# Designing a minibinder against a hemerythrin family protein

An arginine stood out on the helical face of the target, a hemerythrin family protein from Nitrospirota. Its charged tip could pair with acids, while its long stem offered a surface for nonpolar side chains. The starting design was a minibinder of 68 residues.

Target sequence: MLVWTDELSVSVVEIDDQHKELFARINRLFGALDASAAEVELRTLFSFLEEYVVKHFGNEERYMQDYAMYGYADAEHHQSEHRAFIRDLREFKIDLEGTDPGALFIEEFKRWMHNWWMMHIEHVDKGLGRFLQSAFPLLGRKQPL

Starting binder: MSLSDMTLDERLELYLDYRAIRRAARRAIEAGAGGNPYYADYIRRYRELDELFEGFSDDELDSWYRAR

This is the structural model for those sequences.
């Protein structure tokens, strides 16, 4: 179970709201896996999660592009992590949607997902948040809602 | 500490931790990110677990779970 707390805030309201929605979608998928939901339902929940992940990463990458003139040093590395996550998620999806994946593989997926998001938010997204907070005033813009 | 000193449950917890982090850790090492403070502890934890499980195939490690 992924639990959002204020300590996970990256100080950008739109990104924080998207992280809350991501956690909700991940937790629905975890619940369906624990309930041994039918393959059709699992495919639907995986697609629902994956679509939002792609949207969310695209939104963060748009922030990097819009403020590129102020030099976010980790931009290429951050985008590389997004691509790696999508590739790994799709590999898990193939195995988890197929024949009975088994309890060990489900537990590995849950731990991978939890570890990835906690590490990514704490050590990568907060860096983007700090960068954007320093850049917003220089353009005279308010933080997007 | 060696795996032979651990219970089956202890081995499985470490194995699951290892499986959960190794994709990201291997990518960080390959990209030369070992000097990046974001990854230093992560890579260190991965390397400890990788050494601990040295000489075991994934099939052998998966068999511990099935034996529970």
């Amino acid at each position: 179970m992924l639990v959002w707390t204020d300590e996970l805030s990256v100080s950008v309201v739109e990104i924080d709201d998207q992280h809350k929605e991501l956690f909700a979608r991940i937790n629905r998928l975890f619940g369906a896996l624990d309930a041994s939901a039918a393959e059709v339902e699992l495919r639907t929940l995986f697609s629902f999660l994956e679509e939002y992940v792609v949207k969310h990463f695209g939104n963060e990458e748009r922030y990097m592009q819009d403020y590129a003139m102020y030099g976010y040093a980790d931009a290429e590395h951050h985008q590389s992590e997004h691509r790696a996550f999508i590739r790994d998620l799709r590999e898990f999806k193939i195995d988890l949607e197929g024949t009975d994946p088994g309890a060990l593989f489900i537990e590995e997926f849950k731990r991978w997902m939890h570890n990835w998001w906690m590490m990514h938010i704490e050590h990568v997204d907060k860096g983007l948040g700090r960068f954007l907070q320093s850049a917003f005033p220089l353009l005279g813009r308010k933080q997007p809602l | 500490m060696s795996l032979s000193d651990m219970t089956l449950d202890e081995r499985l917890e470490l194995y699951l931790d290892y499986r959960a982090i190794r994709r990201a850790a291997r990518r960080a090492i390959e990209a030369g990110a070992g000097g990046n403070p974001y990854y230093a502890d992560y890579i260190r934890r991965y390397r400890e677990l990788d050494e601990l499980f040295e000489g075991f195939s994934d099939d052998e490690l998966d068999s511990w779970y099935r034996a529970r």

All structures and binding outcomes here were computed, and none was checked by experiment.

That arginine, target R111, paired with binder E13 and D17 and lay against binder L16 and A20, all in helix 1. Further along that helix, R19 and R23 paired with target E108, and R27 with target D88. Binder Y38, Y39 and Y42 covered the target patch of H77, E81, M119 and H123, while D62 and Y65 in helix 3 met target L104. Each trial mutated the incumbent, the best design so far, and was compared with it.

## Helix 1 and the binder's periphery

Trial 1 combined I21->T, R23->Y and D62->G, and predicted binding was greatly reduced. In the incumbent, I21 had grazed target N115, R23 had rested on target D88 and F92 while pairing with E108, and D62 had touched target L104. The variant could not be placed reliably on the target. Removing a positive charge from this acidic region was a plausible cause, but no mutation was isolated.

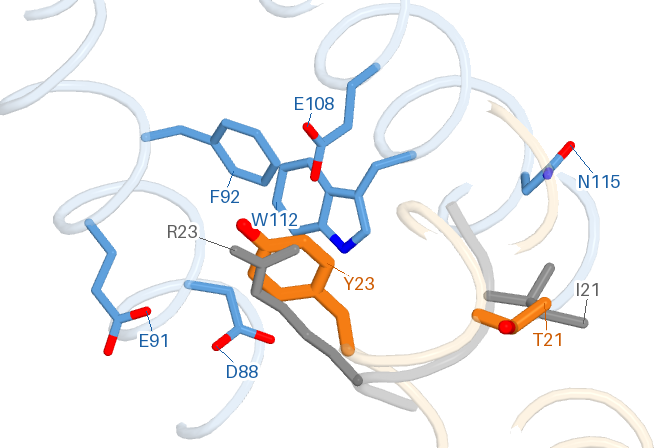
R23->Y and I21->T near target D88, F92, E108 and N115, with old side chains in gray, new ones in orange and target residues in blue. These views use one predicted model apiece and draw its polar contacts as dashes; only those that persist from model to model count as bonds in the text.

In trial 2, R19->L was expected to enhance affinity. Leucine still lay against target E108, and the salt bridge to that residue passed to binder R22. Binder Y42 also gained a hydrogen bond to target N115, although L16 left target L104. A nonpolar residue at 19 probably covered the glutamate's stem while leaving its charge free for R22. This variant became the incumbent.

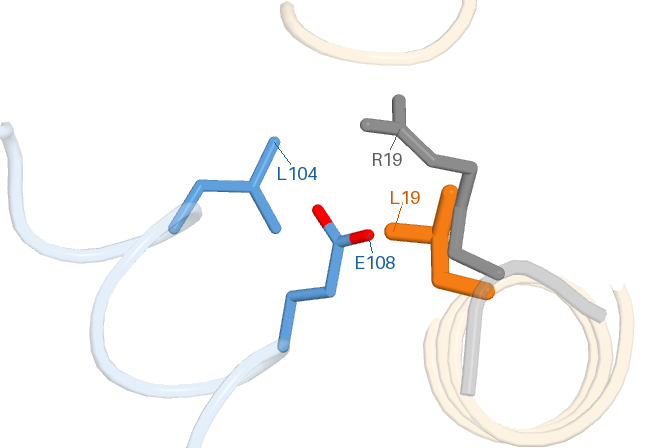
R19->L beside target L104 and E108.

Trial 3, E54->A, left predicted binding essentially unchanged. Neither side chain at this helix 2 position had a lasting contact with the target, and the incumbent stayed.

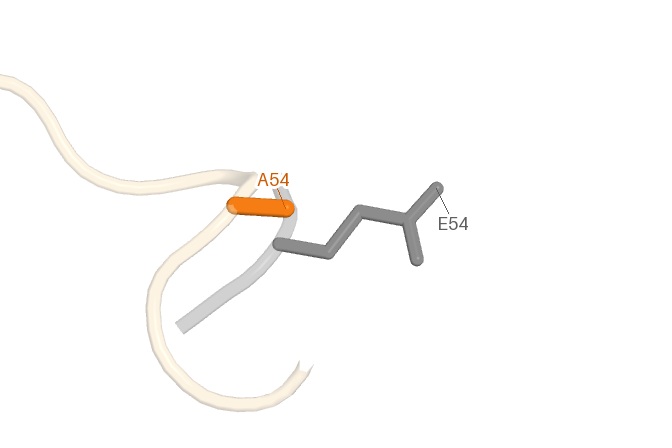
E54->A, with no target residue near enough to draw.

Trial 4 joined S2->D, L12->V and E54->A, a set predicted to boost binding. These positions, in the opening loop, helix 1 and helix 2, had no stable target contact before or after, so contacts did not explain the gain. Since E54->A alone had been neutral, the other mutations or the combination presumably mattered. All three were carried forward.

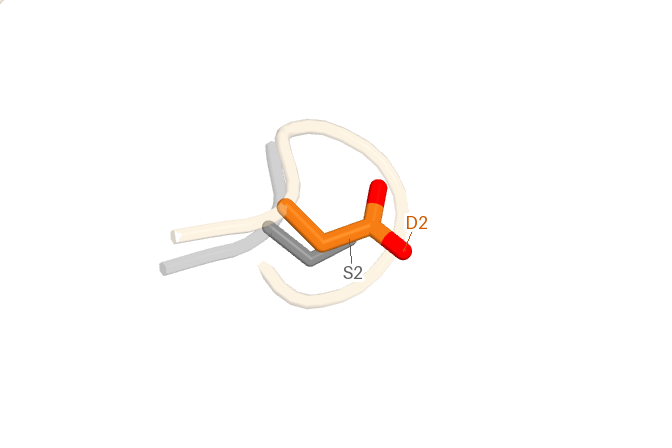
S2->D, with no target residue within drawing range.

## The acidic patch and the flanking helices

For trial 5, R23->Q, Y42->F and D62->E were together expected to reduce affinity sharply. Binder R23 had by now paired with target E91 while lying against D88 and F92, whereas glutamine kept only F92. In helix 2, Y42 had hydrogen-bonded to target N115 and rested on M119, but phenylalanine, lacking the hydroxyl, merely brushed N115. E62 still touched target L104. Elsewhere, binder R27 shifted from target A84 to R87, and binder Y38 lost target H77 and V124. The missing salt bridge and hydrogen bond were both suspects, and their effects could not be separated.

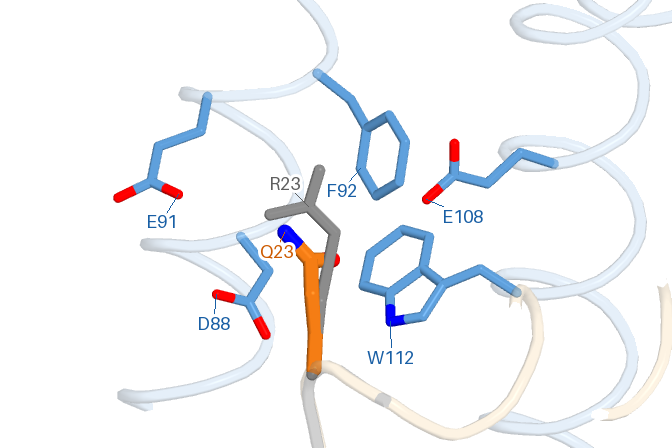
R23->Q among target D88, E91, F92, E108 and W112.

Y65->I, in trial 6, was predicted to diminish binding greatly. The helix 3 tyrosine had spanned target A103 and L104, while isoleucine reached only L104. Binder Y38 also slipped off target H77 and V124. A short, branched side chain apparently could not replace the broad ring on this nonpolar patch.

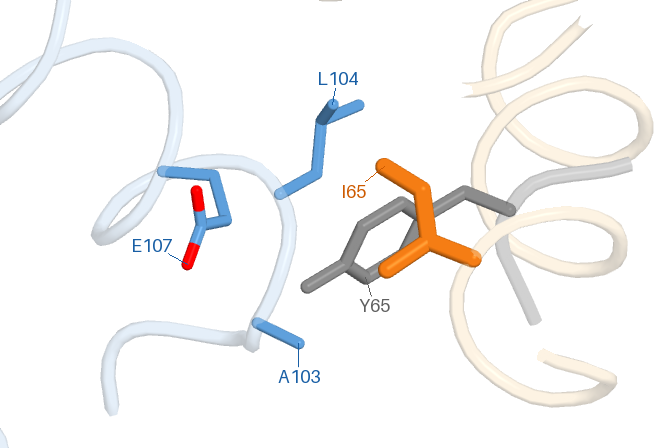
Y65->I beside target A103, L104 and E107.

Trial 7 introduced R27->I, and predicted binding was severely reduced. The helix 1 arginine had lain on target A84 and formed a salt bridge with D88, despite the like charge of target R87 nearby. With isoleucine, no dependable bound arrangement emerged. Arginine's reach and its pairing with D88 seemed to outweigh any repulsion.

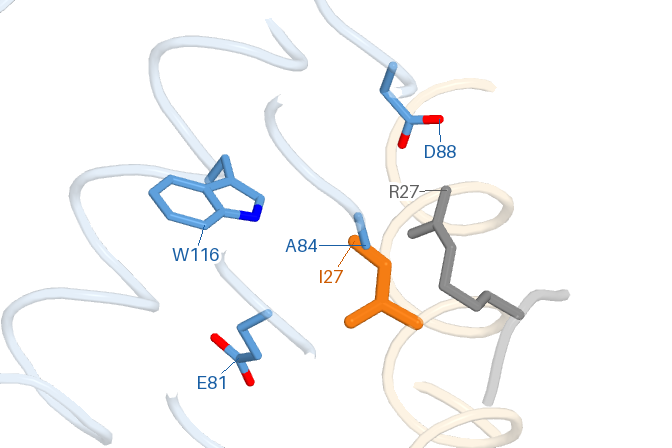
R27->I near target E81, A84, D88 and W116.

In trial 8, A20->R, R22->Y and R27->K were expected to reduce affinity by a wide margin. Binder A20 had fitted against target R111, while R22 and R27 had paired with target E108 and D88. The variant's position on the target was too uncertain to assign contacts. An arginine at 20 could have crowded and repelled R111, tyrosine could not supply a salt bridge, and lysine had less reach than arginine, but no single cause could be picked out.

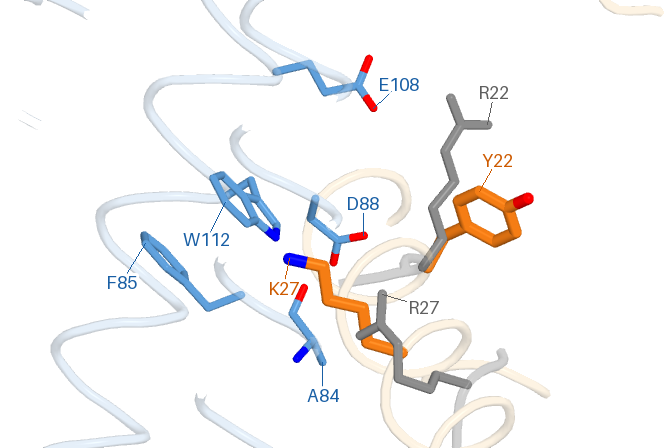
R27->K and R22->Y near target A84, D88 and E108, with the variant laid onto the earlier design's pose.

## Along helix 1 and beyond it

Trial 9 tested E13->F, which was predicted to diminish binding. The glutamate's salt bridge with target R111 disappeared, and phenylalanine found no lasting partner. Binder R23 gained contact with target W112, while Y38 lost target H77. R111 appeared to prefer an opposite charge here to an aromatic ring.

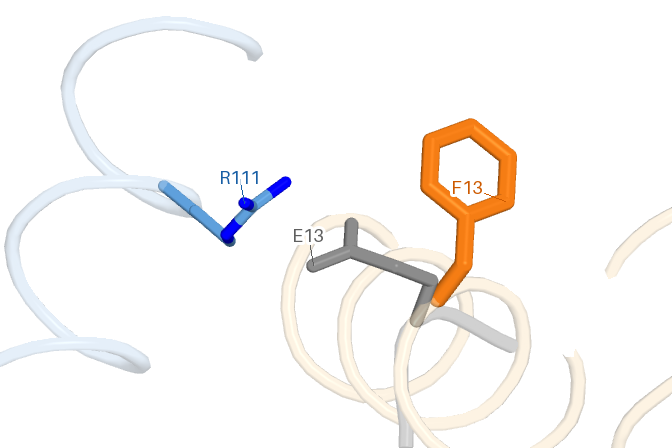
E13->F beside target R111.

With A31->E in trial 10, predicted binding was improved. Neither residue at this helix 1 position held a stable target contact, and the only other change was that binder Y15 left target L104. The contacts therefore offered no clear explanation. E31 joined the incumbent.

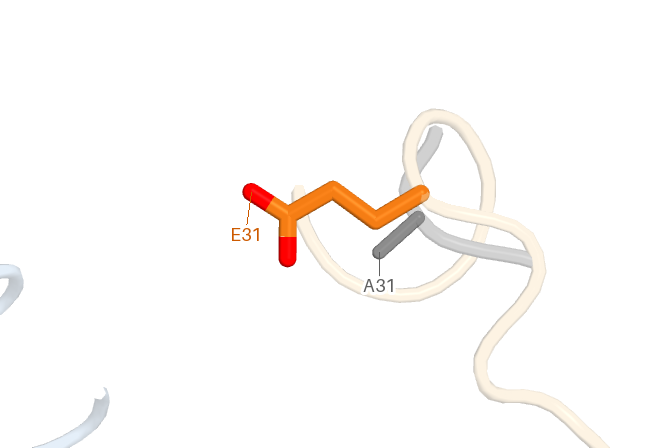
A31->E, with no target residue close enough to show.

Trial 11 brought together D5->K, D59->A and L61->K, and was expected to reduce affinity. Position 5 in the opening loop and positions 59 and 61 in helix 3 had no persistent target contact in either design, though binder Y38 lost target V124. Each mutation made the binder more positive, which might have disturbed its fold or its approach to an acidic surface, but the cause remained unclear.

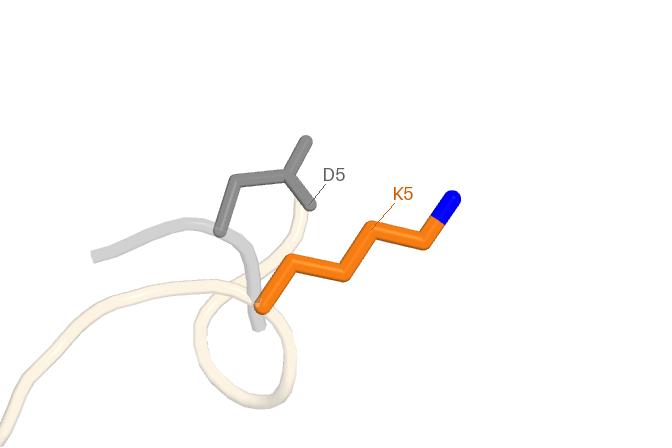
D5->K, with no target residue near enough to appear.

L16->I, the mutation of trial 12, was predicted to diminish binding. Isoleucine kept leucine's contacts with target E107 and R111 and added L104. Along helix 1, E13 gained a backbone hydrogen bond to target R111, A20 met target W112, and R23 paired with target D95. However, R22 lost its salt bridge to target E108, R23 left target F92, and R27 left target A84. Branching close to the backbone may have shifted the helix, trading useful contacts for poorer ones.

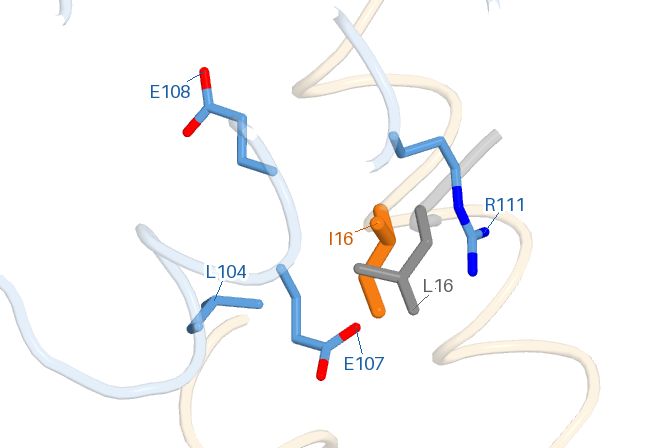
L16->I among target L104, E107, E108 and R111.

## Around target E108, L104 and E81

Trial 13 combined L19->R, F56->H and D62->E, and predicted binding was greatly reduced. Where leucine had simply touched target E108, arginine also formed a salt bridge. Binder R22 lost its own bridge to E108, and Y42 its hydrogen bond to target N115. Loop position 56 remained without a stable partner, while E62 stayed on target L104, joined by binder L61. The pattern pointed to position 19 without isolating it.

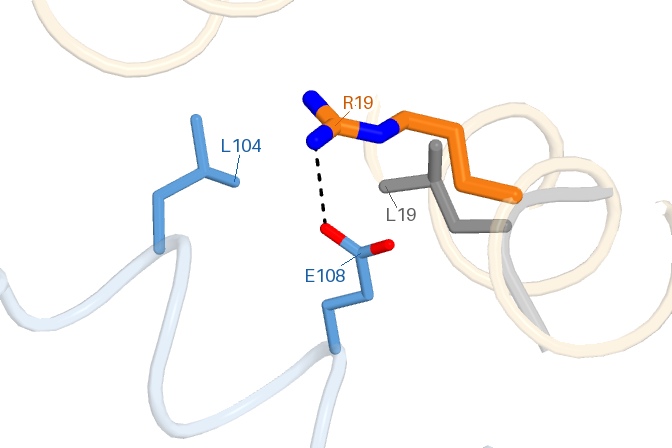
L19->R beside target L104 and E108.

In trial 14, L19->R alone was expected to reduce affinity sharply. R19 again took target E108 from binder R22, and the hydrogen bonds from Y42 to target N115 and from Y39 to target H77 vanished. This mutation was thus sufficient for a large loss. Together with trial 2, it suggested that pairing with E108 from position 22 seated the binder better than pairing from 19.

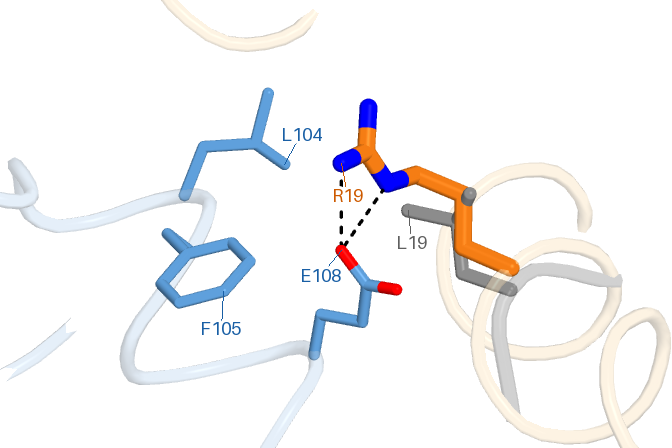
L19->R near target L104, F105 and E108.

Trial 15, with L19->M, R22->M and Y38->A, was predicted to diminish binding severely. M19 still lay on target E108, but uncharged M22 lost the salt bridge. In the loop before helix 2, Y38 had covered target H77, E81, H123 and V124 and hydrogen-bonded to E81, whereas alanine retained only H123. Binder E31 gained a hydrogen bond to target S80, and Y42 lost its bond to target N115. The missing charge, the missing ring or both could have been responsible.

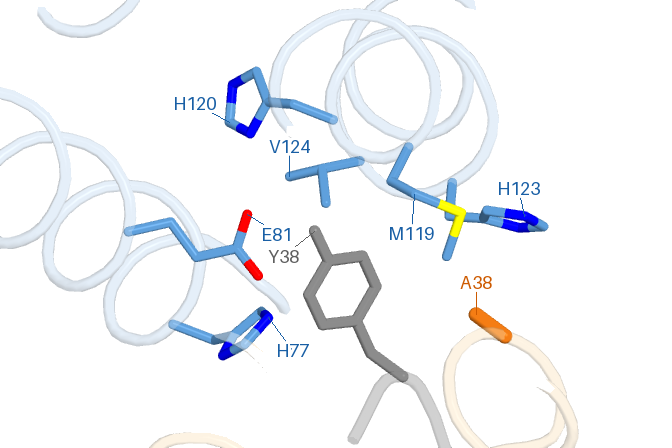
Y38->A facing target H77, E81, H123 and V124.

After D62->E in trial 16, predicted binding was about the same. Both acids rested on target L104, so the extra length seemed tolerated, making this mutation an unlikely source of the losses in trials 5 and 13. The incumbent kept D62.

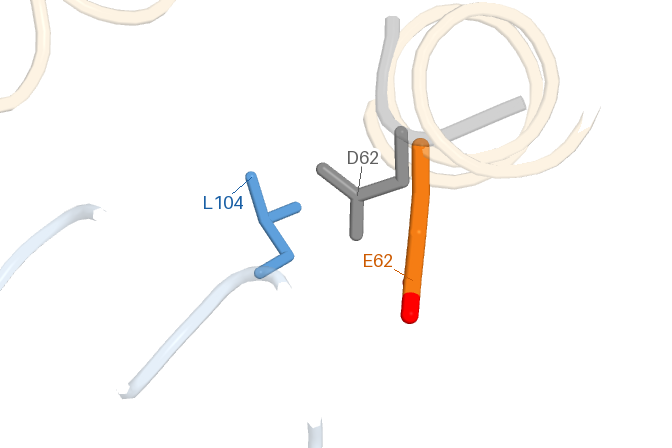
D62->E beside target L104.

Trial 17 made the mutation Y38->F, which was expected to reduce affinity greatly. Without the hydroxyl, the ring lost its hydrogen bond to target E81 and its hold on H77 and V124, settling on M119 and H123. Binder Y39 lost its hydrogen bond to target H77 and its packing against E81, and Y42 left target M119. The hydroxyl probably positioned the whole tyrosine cluster.

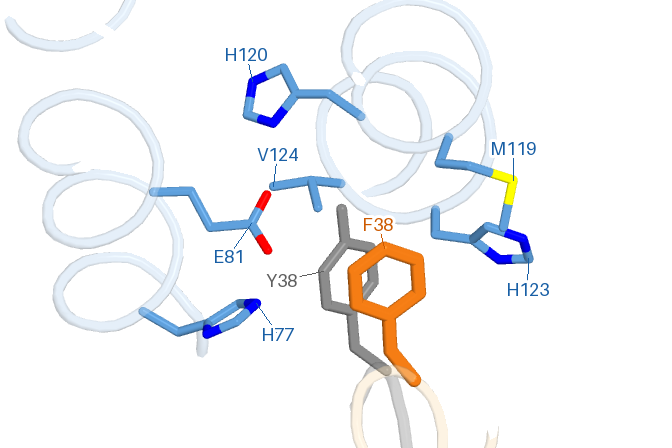
Y38->F among target H77, E81, M119, H123 and V124.

## The whole interface

The best design was the incumbent from trial 10, carrying S2->D, L12->V, R19->L, A31->E and E54->A. Its predicted binding was greatly improved over the start, and its interface was modelled with confidence.

Final binder: MDLSDMTLDERVELYLDYLAIRRAARRAIEEGAGGNPYYADYIRRYRELDELFAGFSDDELDSWYRAR

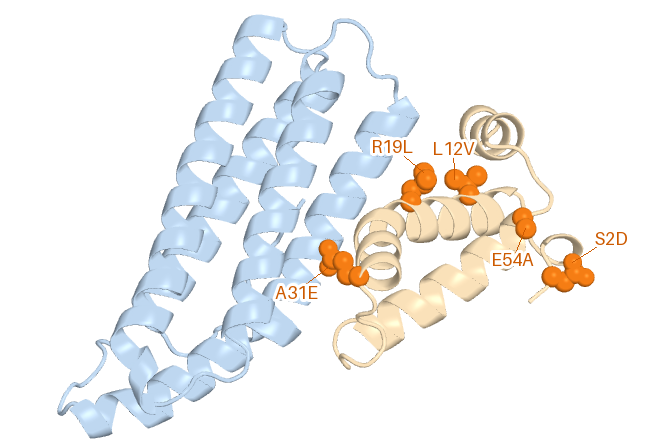
The final complex, with the target in pale blue, the binder in pale orange and side chains that differ from the start as orange spheres.

Along binder helix 1, the predictions favored an acid at 13, leucine at 16 and probably a small residue at 20 around target R111. They favored leucine at 19 against target E108, with arginines at 22, 23 and 27 facing target E108, E91 and D88, though of these arginines only R27 was mutated alone. On the flanks they favored tyrosines: Y38 bonded to target E81, Y65 spread over target A103, L104 and E107, and, on less direct evidence, Y39 at target H77 and E81 and Y42 at target N115. Position 62 accepted either acid.

The predictions argued against arginine at 19, phenylalanine at 13 or 38, and isoleucine at 16, 27 or 65. In these models, the target wanted well-placed charges along helix 1, with tyrosine rings on either side and their hydrogen bonds intact.